# Nanobody variants against ribosomal protein uL29

The target was large ribosomal subunit protein uL29 from the Terrabacteria group.

Target sequence: MPDSARSTRDFLEQLRNSTDSELEDRIAHIQESLYNLRFRLASGQIEDPKRVRKYRKAIARIKTIQRERAMQGR

Starting nanobody, numbered sequentially along the chain: QLQLVESGGGLVQAGGSMRLSCAASGTIEDYAMGWHRQAPGKQRELVARISSARTINDDSVKGRFTISRDNTKNTVYLQMNSLKVEDTAVYYCAARDRNSDDPFDDKIRYWGQGTQVTVSS

Predicted starting complex, target first:
Amino acid sequence: MPDSARSTRDFLEQLRNSTDSELEDRIAHIQESLYNLRFRLASGQIEDPKRVRKYRKAIARIKTIQRERAMQGR
Amino acid sequence: QLQLVESGGGLVQAGGSMRLSCAASGTIEDYAMGWHRQAPGKQRELVARISSARTINDDSVKGRFTISRDNTKNTVYLQMNSLKVEDTAVYYCAARDRNSDDPFDDKIRYWGQGTQVTVSS
């Protein structure tokens, strides 16, 4: 497995190959990370606000896959 | 550097129960801990994961397996009930950073060496 997703296409392919449970795990992990990031940014502990947008994009892509599966009855 | 050592595997009859343990060489509080398995001829797959916020179980084991952690003992457990022959696999303990540095990255930071679980009919 690659160390990180390098493009939107690679990430979406990984998501489409994941089970529903794996998607739930991944979004939960990202949401916990985003919560902690936003807390640290608000308190001045970190300096990179671009990371919040990156996390939000990842969540949105996962939710898109979940919605697609729900619409297909999967 | 975190070292993970699984124990508790072995032979069990279908319908039986087994408890796996994963002892860590240091604090596990900063990790999302999980169990993965690899059956013969299959890819390694997530079985269950536990973080500070929630647990996730694969659908194939939901209701039968329970993951838990004891941060004071730096140990993670997998209680496996109602075992089936298809649960036969090598089970691996895994640690992923609690907070992702890259939300597009699903990297497991540390793996154990694995423990064999064999379910006989």
């Amino acid at each position: 497995m690659p160390d990180s997703a390098r493009s939107t296409r690679d990430f979406l392919e990984q998501l489409r190959n994941s089970t529903d449970s794996e998607l739930e795990d991944r979004i939960a992990h990202i949401q916990e990370s985003l919560y902690n990031l936003r807390f640290r940014l608000a308190s001045g502990q970190i300096e990179d606000p671009k990371r919040v947008r990156k996390y939000r994009k990842a969540i949105a892509r996962i939710k898109t896959i979940q919605r697609e599966r729900a619409m297909q009855g999967r | 550097q975190l070292q993970l050592v699984e124990s508790g595997g072995g032979l069990v009859q279908a319908g039986g129960s087994m408890r796996l343990s994963c002892a860590a060489s240091g604090t596990i509080e900063d990790y999302a801990m999980g169990w993965h398995r690899q059956a013969p001829g299959k890819q390694r797959e997530l079985v269950a994961r536990i973080s500070s916020a929630r647990t996730i179980n694969d659908d194939s084991v939901k209701g039968r397996f329970t993951i838990s952690r004891d941060n004071t003992k730096n140990t993670v457990y997998l209680q496996m009930n109602s075992l089936k022959v298809e649960d036969t696999a090598v089970y691996y303990c895994a640690a992923r950073d609690r907070n992702s540095d890259d939300p597009f990255d699903d990297k497991i930071r540390y793996w154990g060496q694995g423990t064999q679980v064999t379910v006989s009919s």

All structures were generated by modeling, and their effects on binding were computed rather than measured.

## 1. Arg96 to Gly and Asp105 to Leu

The binder carrying Arg96 to Gly and Asp105 to Leu in CDR3 was predicted to perform worse than the starting design, which remained the reference (the best design so far). Binder Arg96 had formed a salt bridge with target Asp25 and a hydrogen bond with target His29, whereas binder Asp105 only grazed target Arg26. The variant could not be placed reliably. Losing the arginine seemed the likelier cause, although the edits were not separated.

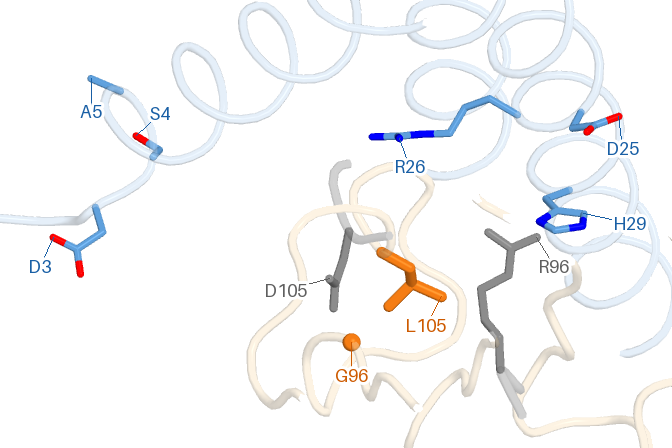
Arg96 to Gly and Asp105 to Leu near target Asp25, Arg26 and His29, with old side chains gray, new ones orange and target residues blue. Dashes in these pictures mark polar contacts in a single prediction; the text goes by what most predictions agree on, which may be fewer bonds.

## 2. Ala53 to Arg and Ile56 to Val

Given Ala53 to Arg and Ile56 to Val in CDR2, the binder was expected to bind better, and both edits entered the reference. Binder Ala53 had lain at the edge of target Glu32, and Arg53 found no stable partner. Binder Val56 kept the isoleucine's packing against target Asp25 but not Glu24. Elsewhere, binder Asp106 gained a hydrogen bond to target His29. Added positive charge may have suited this acidic surface, but the contacts offered no clear explanation.

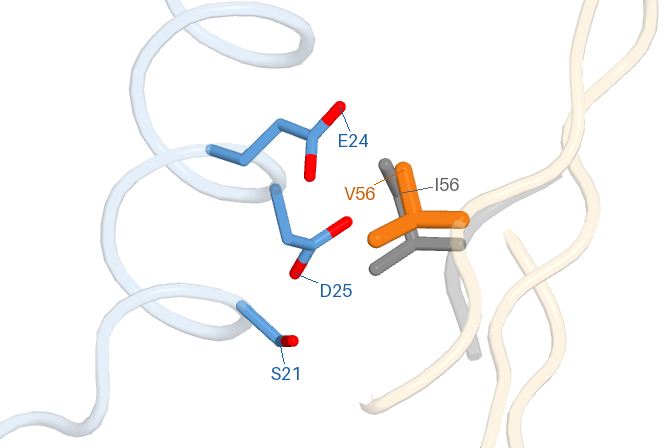
Ile56 to Val beside target Ser21, Glu24 and Asp25.

## 3. Phe104 to Glu

Modeling suggested that the binder lost affinity upon changing Phe104 to Glu in CDR3. The phenyl ring had rested against target Phe11, Lys54 and Ala58. Glutamate formed a hydrogen bond to target Thr8 and a salt bridge with target Arg61, but gave up the Ala58 contact and a backbone hydrogen bond to target Arg26. Its new polar partners probably did not repay the cost of placing a charge against a largely nonpolar patch.

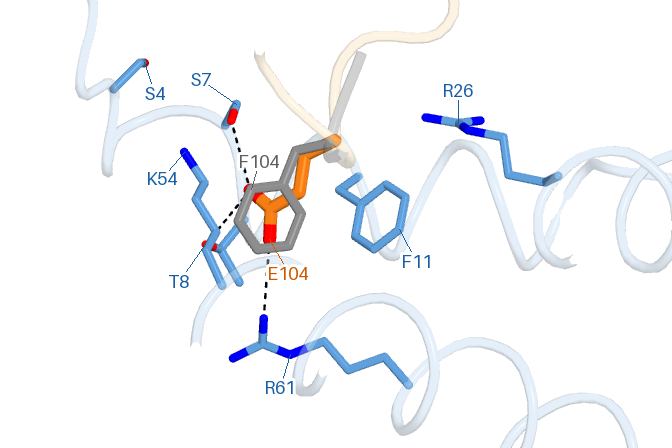
Phe104 to Glu among target Thr8, Phe11, Lys54 and Arg61.

## 4. Arg98 to Ala and Asp102 to Glu

CDR3 was altered by Arg98 to Ala and Asp102 to Glu, and the binder's predicted grip was greatly loosened. Binder Arg98 had made a salt bridge with target Glu32 and a backbone hydrogen bond to target His29, while binder Asp102 had paired with target Lys54. No dependable binding mode emerged, so the effects of removing one charge and lengthening the reach of the other could not be distinguished.

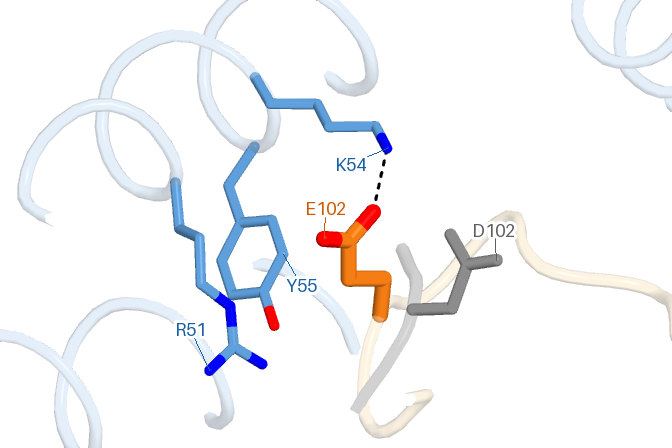
Asp102 to Glu near target Arg51, Lys54 and Tyr55.

## 5. Arg96 to Ile and Arg98 to Gly

According to the structural model, Arg96 to Ile with Arg98 to Gly decreased binding. These binder arginines had engaged target Asp25 and Glu32, on either side of His29 along one helix. Neither replacement could complement an acidic side chain, which may explain why the variant's position on the target was uncertain.

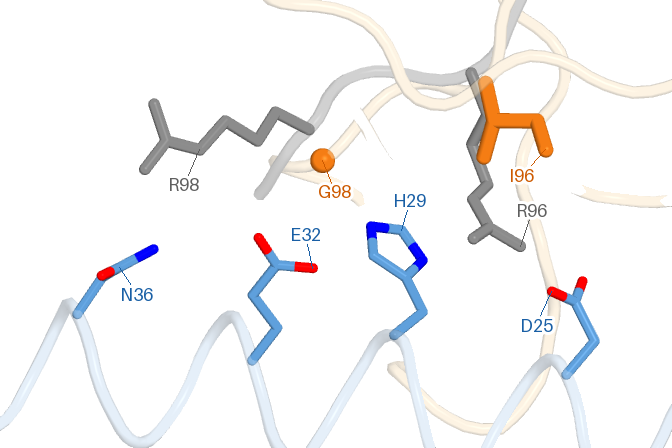
Arg96 to Ile and Arg98 to Gly, overlaid on the reference pose near target Asp25, His29 and Glu32.

## 6. Arg98 to Thr and Phe104 to Tyr

The form with Arg98 to Thr and Phe104 to Tyr performed worse than the reference in the predictions. Binder Thr98 hydrogen-bonded to target Ser33 and Asn36 but could not keep the salt bridge with target Glu32. Binder Tyr104 preserved the aromatic packing and reached target Arg61, while losing the backbone bond to target Arg26. The binder also shifted, and its Leu46 and Arg54 lost packing against target Glu22 and Ala28, respectively. Either edit could have been responsible.

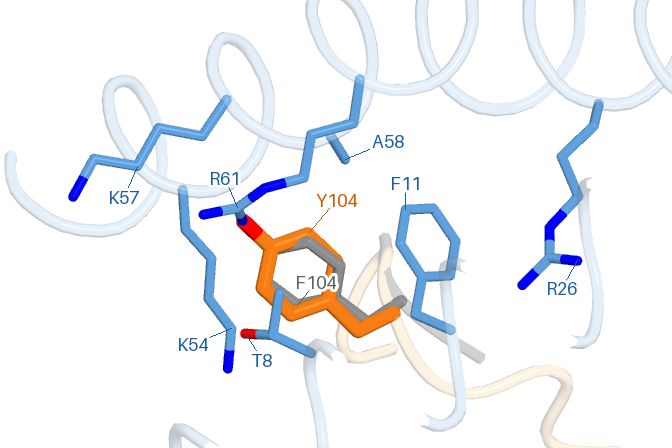
Phe104 to Tyr among target Phe11, Lys54, Ala58 and Arg61.

## 7. Arg98 to Pro

With Arg98 to Pro alone, the binder was expected to bind far worse. The arginine had bonded to target Glu32 through its side chain and to target His29 through its backbone, and the variant yielded no credible complex. Proline lacks both the charge and a backbone amide hydrogen, and its ring may also have distorted CDR3.

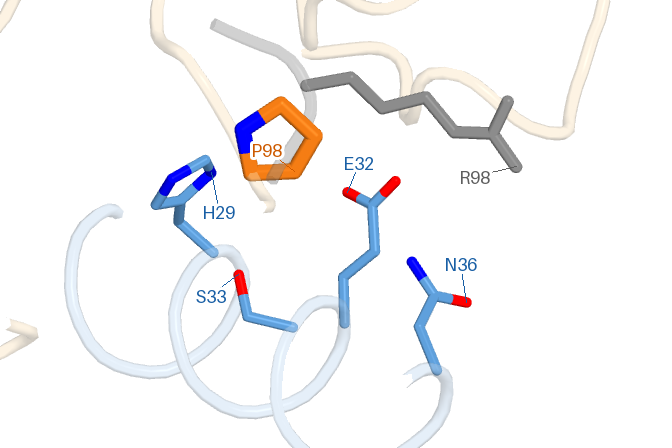
Arg98 to Pro near target His29, Glu32, Ser33 and Asn36.

## 8. Asp106 to Tyr

Modeling suggested that the binder gained affinity upon changing Asp106 to Tyr in CDR3, and this variant became the reference. The aspartate had hydrogen-bonded to target His29 but sat close to the like charge of target Asp25. Tyrosine instead packed against Asp25 and hydrogen-bonded to it, keeping contact with target Arg26. Relief of charge repulsion plausibly outweighed losses elsewhere, including the hydrogen bond from binder Asn99 to target Asn36.

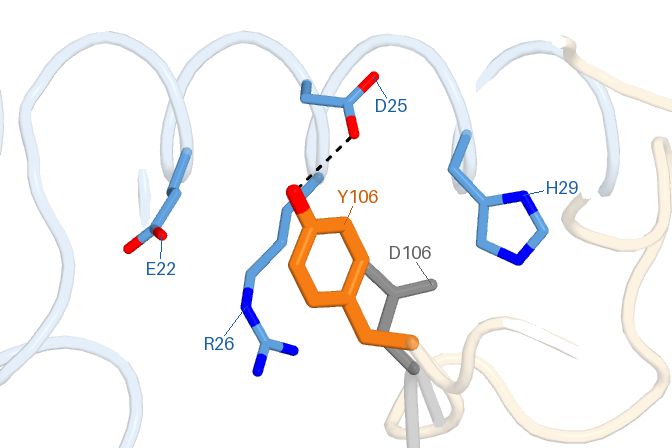
Asp106 to Tyr beside target Asp25, Arg26 and His29.

## 9. Arg96 to Tyr

The binder was altered by Arg96 to Tyr, which sharply weakened its computed hold on the target. The arginine had combined a salt bridge to target Asp25 with packing and hydrogen bonding at target His29. No reliable pose was found with tyrosine, suggesting that a bulky neutral ring could not stand in for a flexible, positively charged side chain.

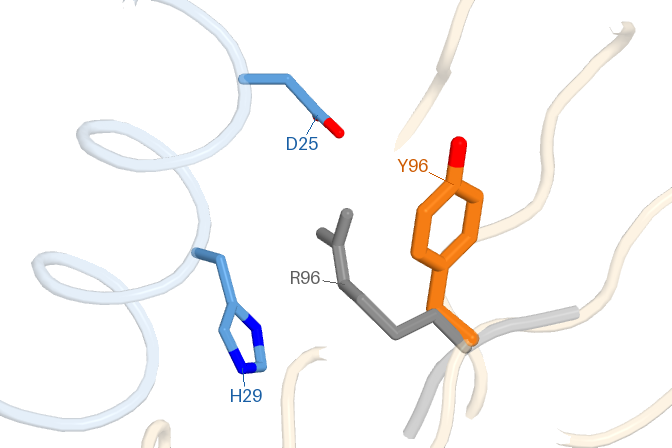
Arg96 to Tyr, overlaid on the reference pose beside target Asp25 and His29.

## 10. Arg98 to Tyr and Pro103 to Met

In the model, Arg98 to Tyr with Pro103 to Met greatly decreased binding. Binder Arg98 had paired with target Glu32, and Pro103, also in CDR3, had nestled among target Ile30, Lys54, Tyr55 and Ala58. The variant's placement was unresolved. Loss of the charge pair, altered loop shape or both could have contributed.

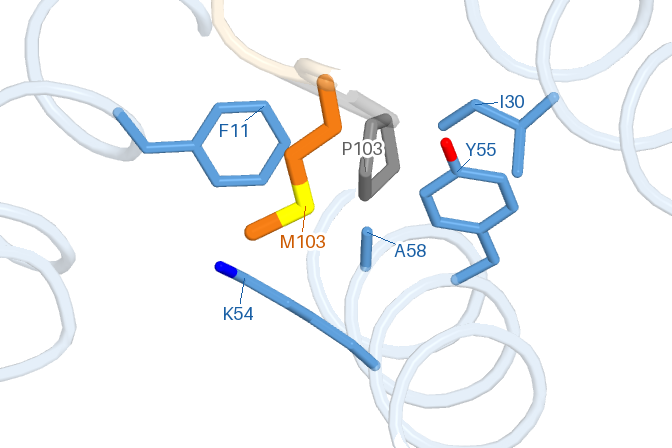
Pro103 to Met among target Ile30, Lys54, Tyr55 and Ala58.

## 11. Pro103 to Leu

The Pro103 to Leu form was predicted to perform on a par with the reference, which kept its proline. Leucine contacted the same target residues, Ile30, Lys54, Tyr55 and Ala58, although the salt bridge from binder Asp102 to target Lys54 disappeared. Nonpolar packing therefore appeared to matter more here than the proline ring itself.

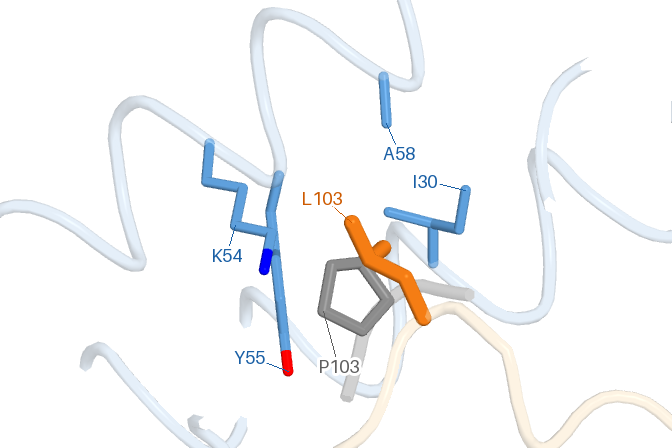
Pro103 to Leu among target Ile30, Lys54, Tyr55 and Ala58.

## 12. Val56 to Ile and Tyr106 to Leu

Given Val56 to Ile and Tyr106 to Leu, the binder was expected to bind better, and both edits were carried into the reference. The restored binder Ile56 touched target Ser21, Glu24 and Asp25, as valine had by this stage. Binder Leu106 gave up the tyrosine's contacts with target Asp25 and lay against target Arg26 and His29, while binder Phe104 gained packing with target Met1 and Pro2. A better nonpolar fit was a plausible cause, but neither edit could be credited alone.

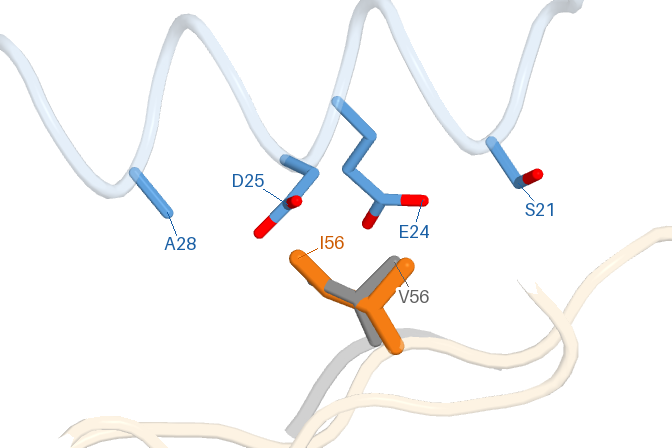
Val56 to Ile beside target Ser21, Glu24 and Asp25.

## 13. Phe104 to Tyr

Modeling indicated that, upon changing Phe104 to Tyr alone, the binder lost affinity. Tyrosine stayed against target Phe11, Lys54 and Ala58 and hydrogen-bonded to target Arg61 and the Ala5 backbone. However, it lost packing with target Met1, Pro2 and Tyr55 and the backbone bond to target Arg26. As in step 3, new polar contacts apparently did not make up for the fit of the plain phenyl ring.

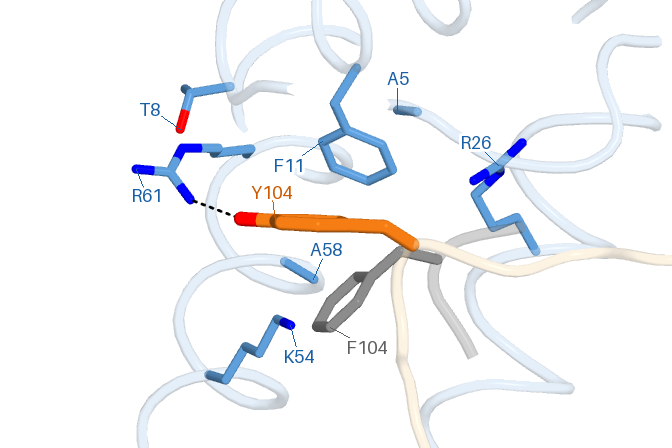
Phe104 to Tyr among target Ala5, Phe11, Lys54 and Arg61.

## 14. Arg96 to Asn and Arg98 to Lys

The binder received Arg96 to Asn and Arg98 to Lys, and its predicted grip became much looser. The arginines had formed salt bridges with target Asp25 and Glu32, respectively, and no trustworthy complex was obtained without them. Lysine preserved a positive charge, whereas the short, neutral asparagine was the more drastic chemical change.

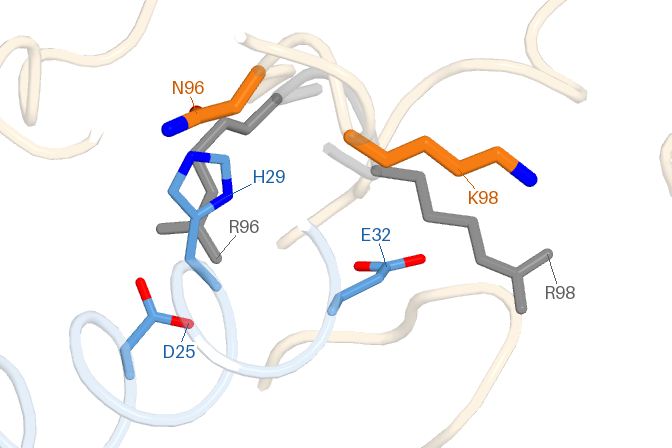
Arg96 to Asn and Arg98 to Lys near target Asp25, His29 and Glu32.

## 15. Arg98 to Lys

According to the structural model, Arg98 to Lys alone left binding essentially unaffected, and the reference kept its arginine. Lysine still lay against target Glu32, though without the salt bridge, so a long, positive side chain seemed sufficient. This pointed to the replacement of binder Arg96 as the main cause of the loss in step 14.

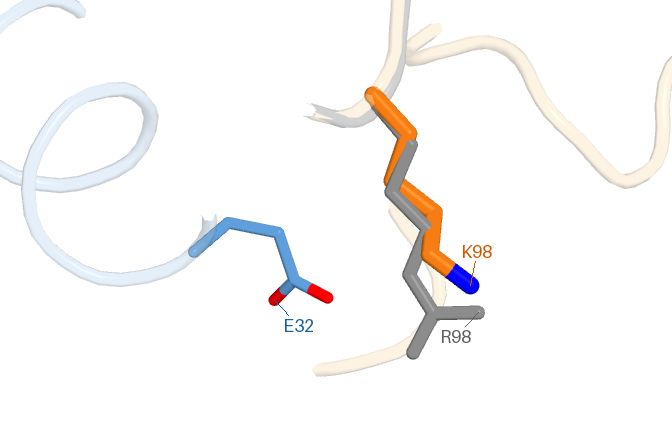
Arg98 to Lys beside target Glu32.

## 16. Arg98 to Gly and Lys107 to Gly

The form bearing Arg98 to Gly and Lys107 to Gly was computed to perform far worse than the reference. Binder Arg98 had paired with target Glu32, whereas binder Lys107 had no persistent target contact. The variant had no well-defined pose. The glycines removed positive charge and may also have made CDR3 too flexible.

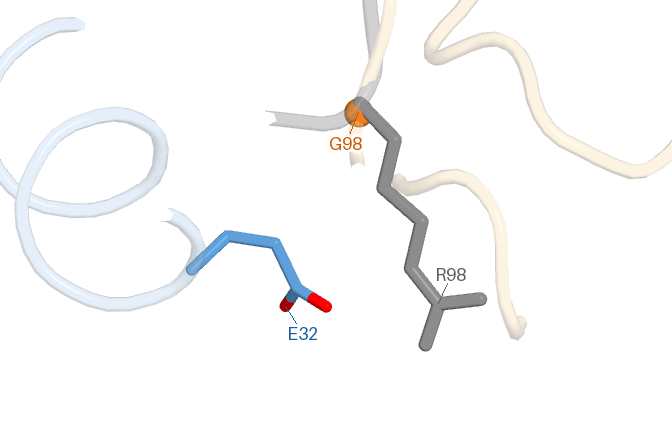
Arg98 to Gly, overlaid on the reference pose beside target Glu32.

## 17. Arg98 to Ser and Phe104 to Val

With Arg98 to Ser and Phe104 to Val, the binder was expected to bind much less well. Serine could not reproduce the salt bridge to target Glu32, and valine was probably too small to span the ring's site, which included target Phe11, Lys54, Tyr55 and Ala58. The complex was too uncertain to reveal new contacts, and the edits' separate shares remained unknown.

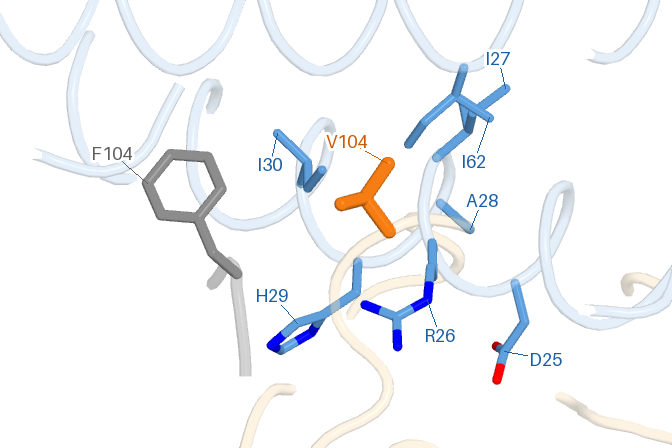
Phe104 to Val, overlaid on the reference pose with target Arg26, Ile27, Ile30 and Ile62.

## 18. Arg53 to His and Arg54 to Leu

Modeling suggested a large loss of affinity upon changing Arg53 to His and Arg54 to Leu in CDR2. In the reference, binder Arg53 now formed a salt bridge with target Glu32 and leaned on target Tyr35; histidine made no lasting contact. Binder Leu54 kept the packing against target Ala28 but lost the hydrogen bond to target Gln31. Hydrogen bonds gained in CDR3 apparently could not offset these losses and the reduced positive charge.

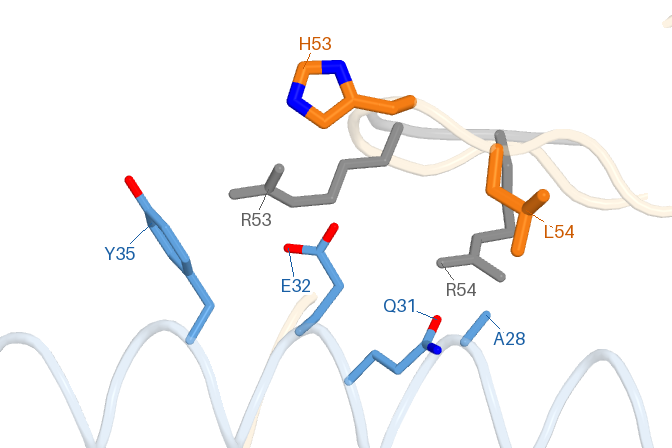
Arg53 to His and Arg54 to Leu near target Ala28, Gln31, Glu32 and Tyr35.

## 19. Arg53 to Asn and Pro103 to Asn

The binder was altered by Arg53 to Asn and Pro103 to Asn, and its modeled hold weakened greatly. Binder Arg53 had engaged target Glu32 and Tyr35, and binder Pro103 had fitted against target Ile30, Ser33 and Tyr55. No convincing pose remained, perhaps because a charge pair was lost while a polar amide replaced a nonpolar contact.

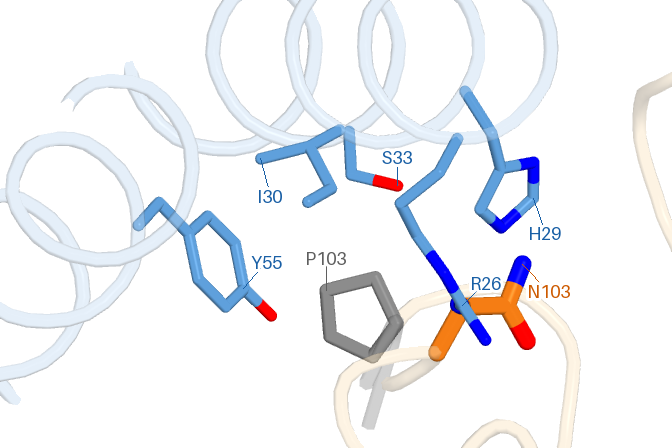
Pro103 to Asn near target Ile30, Ser33 and Tyr55.

## Overall best design and the target's preferences

The reference set in step 12 was the best design, predicted to bind far better than the start, with moderate confidence in its interface. Its net edits were Ala53 to Arg and Asp106 to Leu.

Final sequence: QLQLVESGGGLVQAGGSMRLSCAASGTIEDYAMGWHRQAPGKQRELVARISSRRTINDDSVKGRFTISRDNTKNTVYLQMNSLKVEDTAVYYCAARDRNSDDPFDLKIRYWGQGTQVTVSS

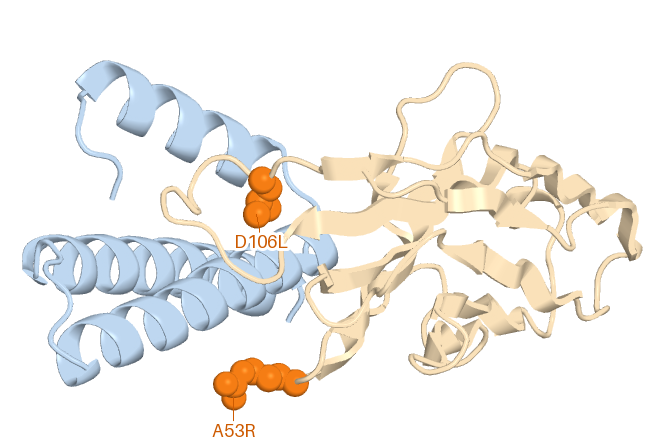
The final complex, with the target pale blue, the binder pale orange and the changed side chains, Arg53 and Leu106, as orange spheres.

The predictions favored positive side chains along the target's acidic helix: binder Arg96 at target Asp25, alongside the unvaried binder Arg49, and binder Arg53 with Arg98 or Lys98 at target Glu32. They also favored nonpolar packing from CDR3, with proline or leucine at 103 against target Ile30 and Tyr55, phenylalanine at 104 against target Phe11 and Ala58, and a neutral leucine or tyrosine at 106 against target Arg26.

They disfavored aspartate at binder position 106 near target Asp25, polar groups at 104, and every variant that removed the positive charge at 53, 96 or 98, although many of those carried another edit. New hydrogen bonds were generally a poor trade for complementary charge or nonpolar fit.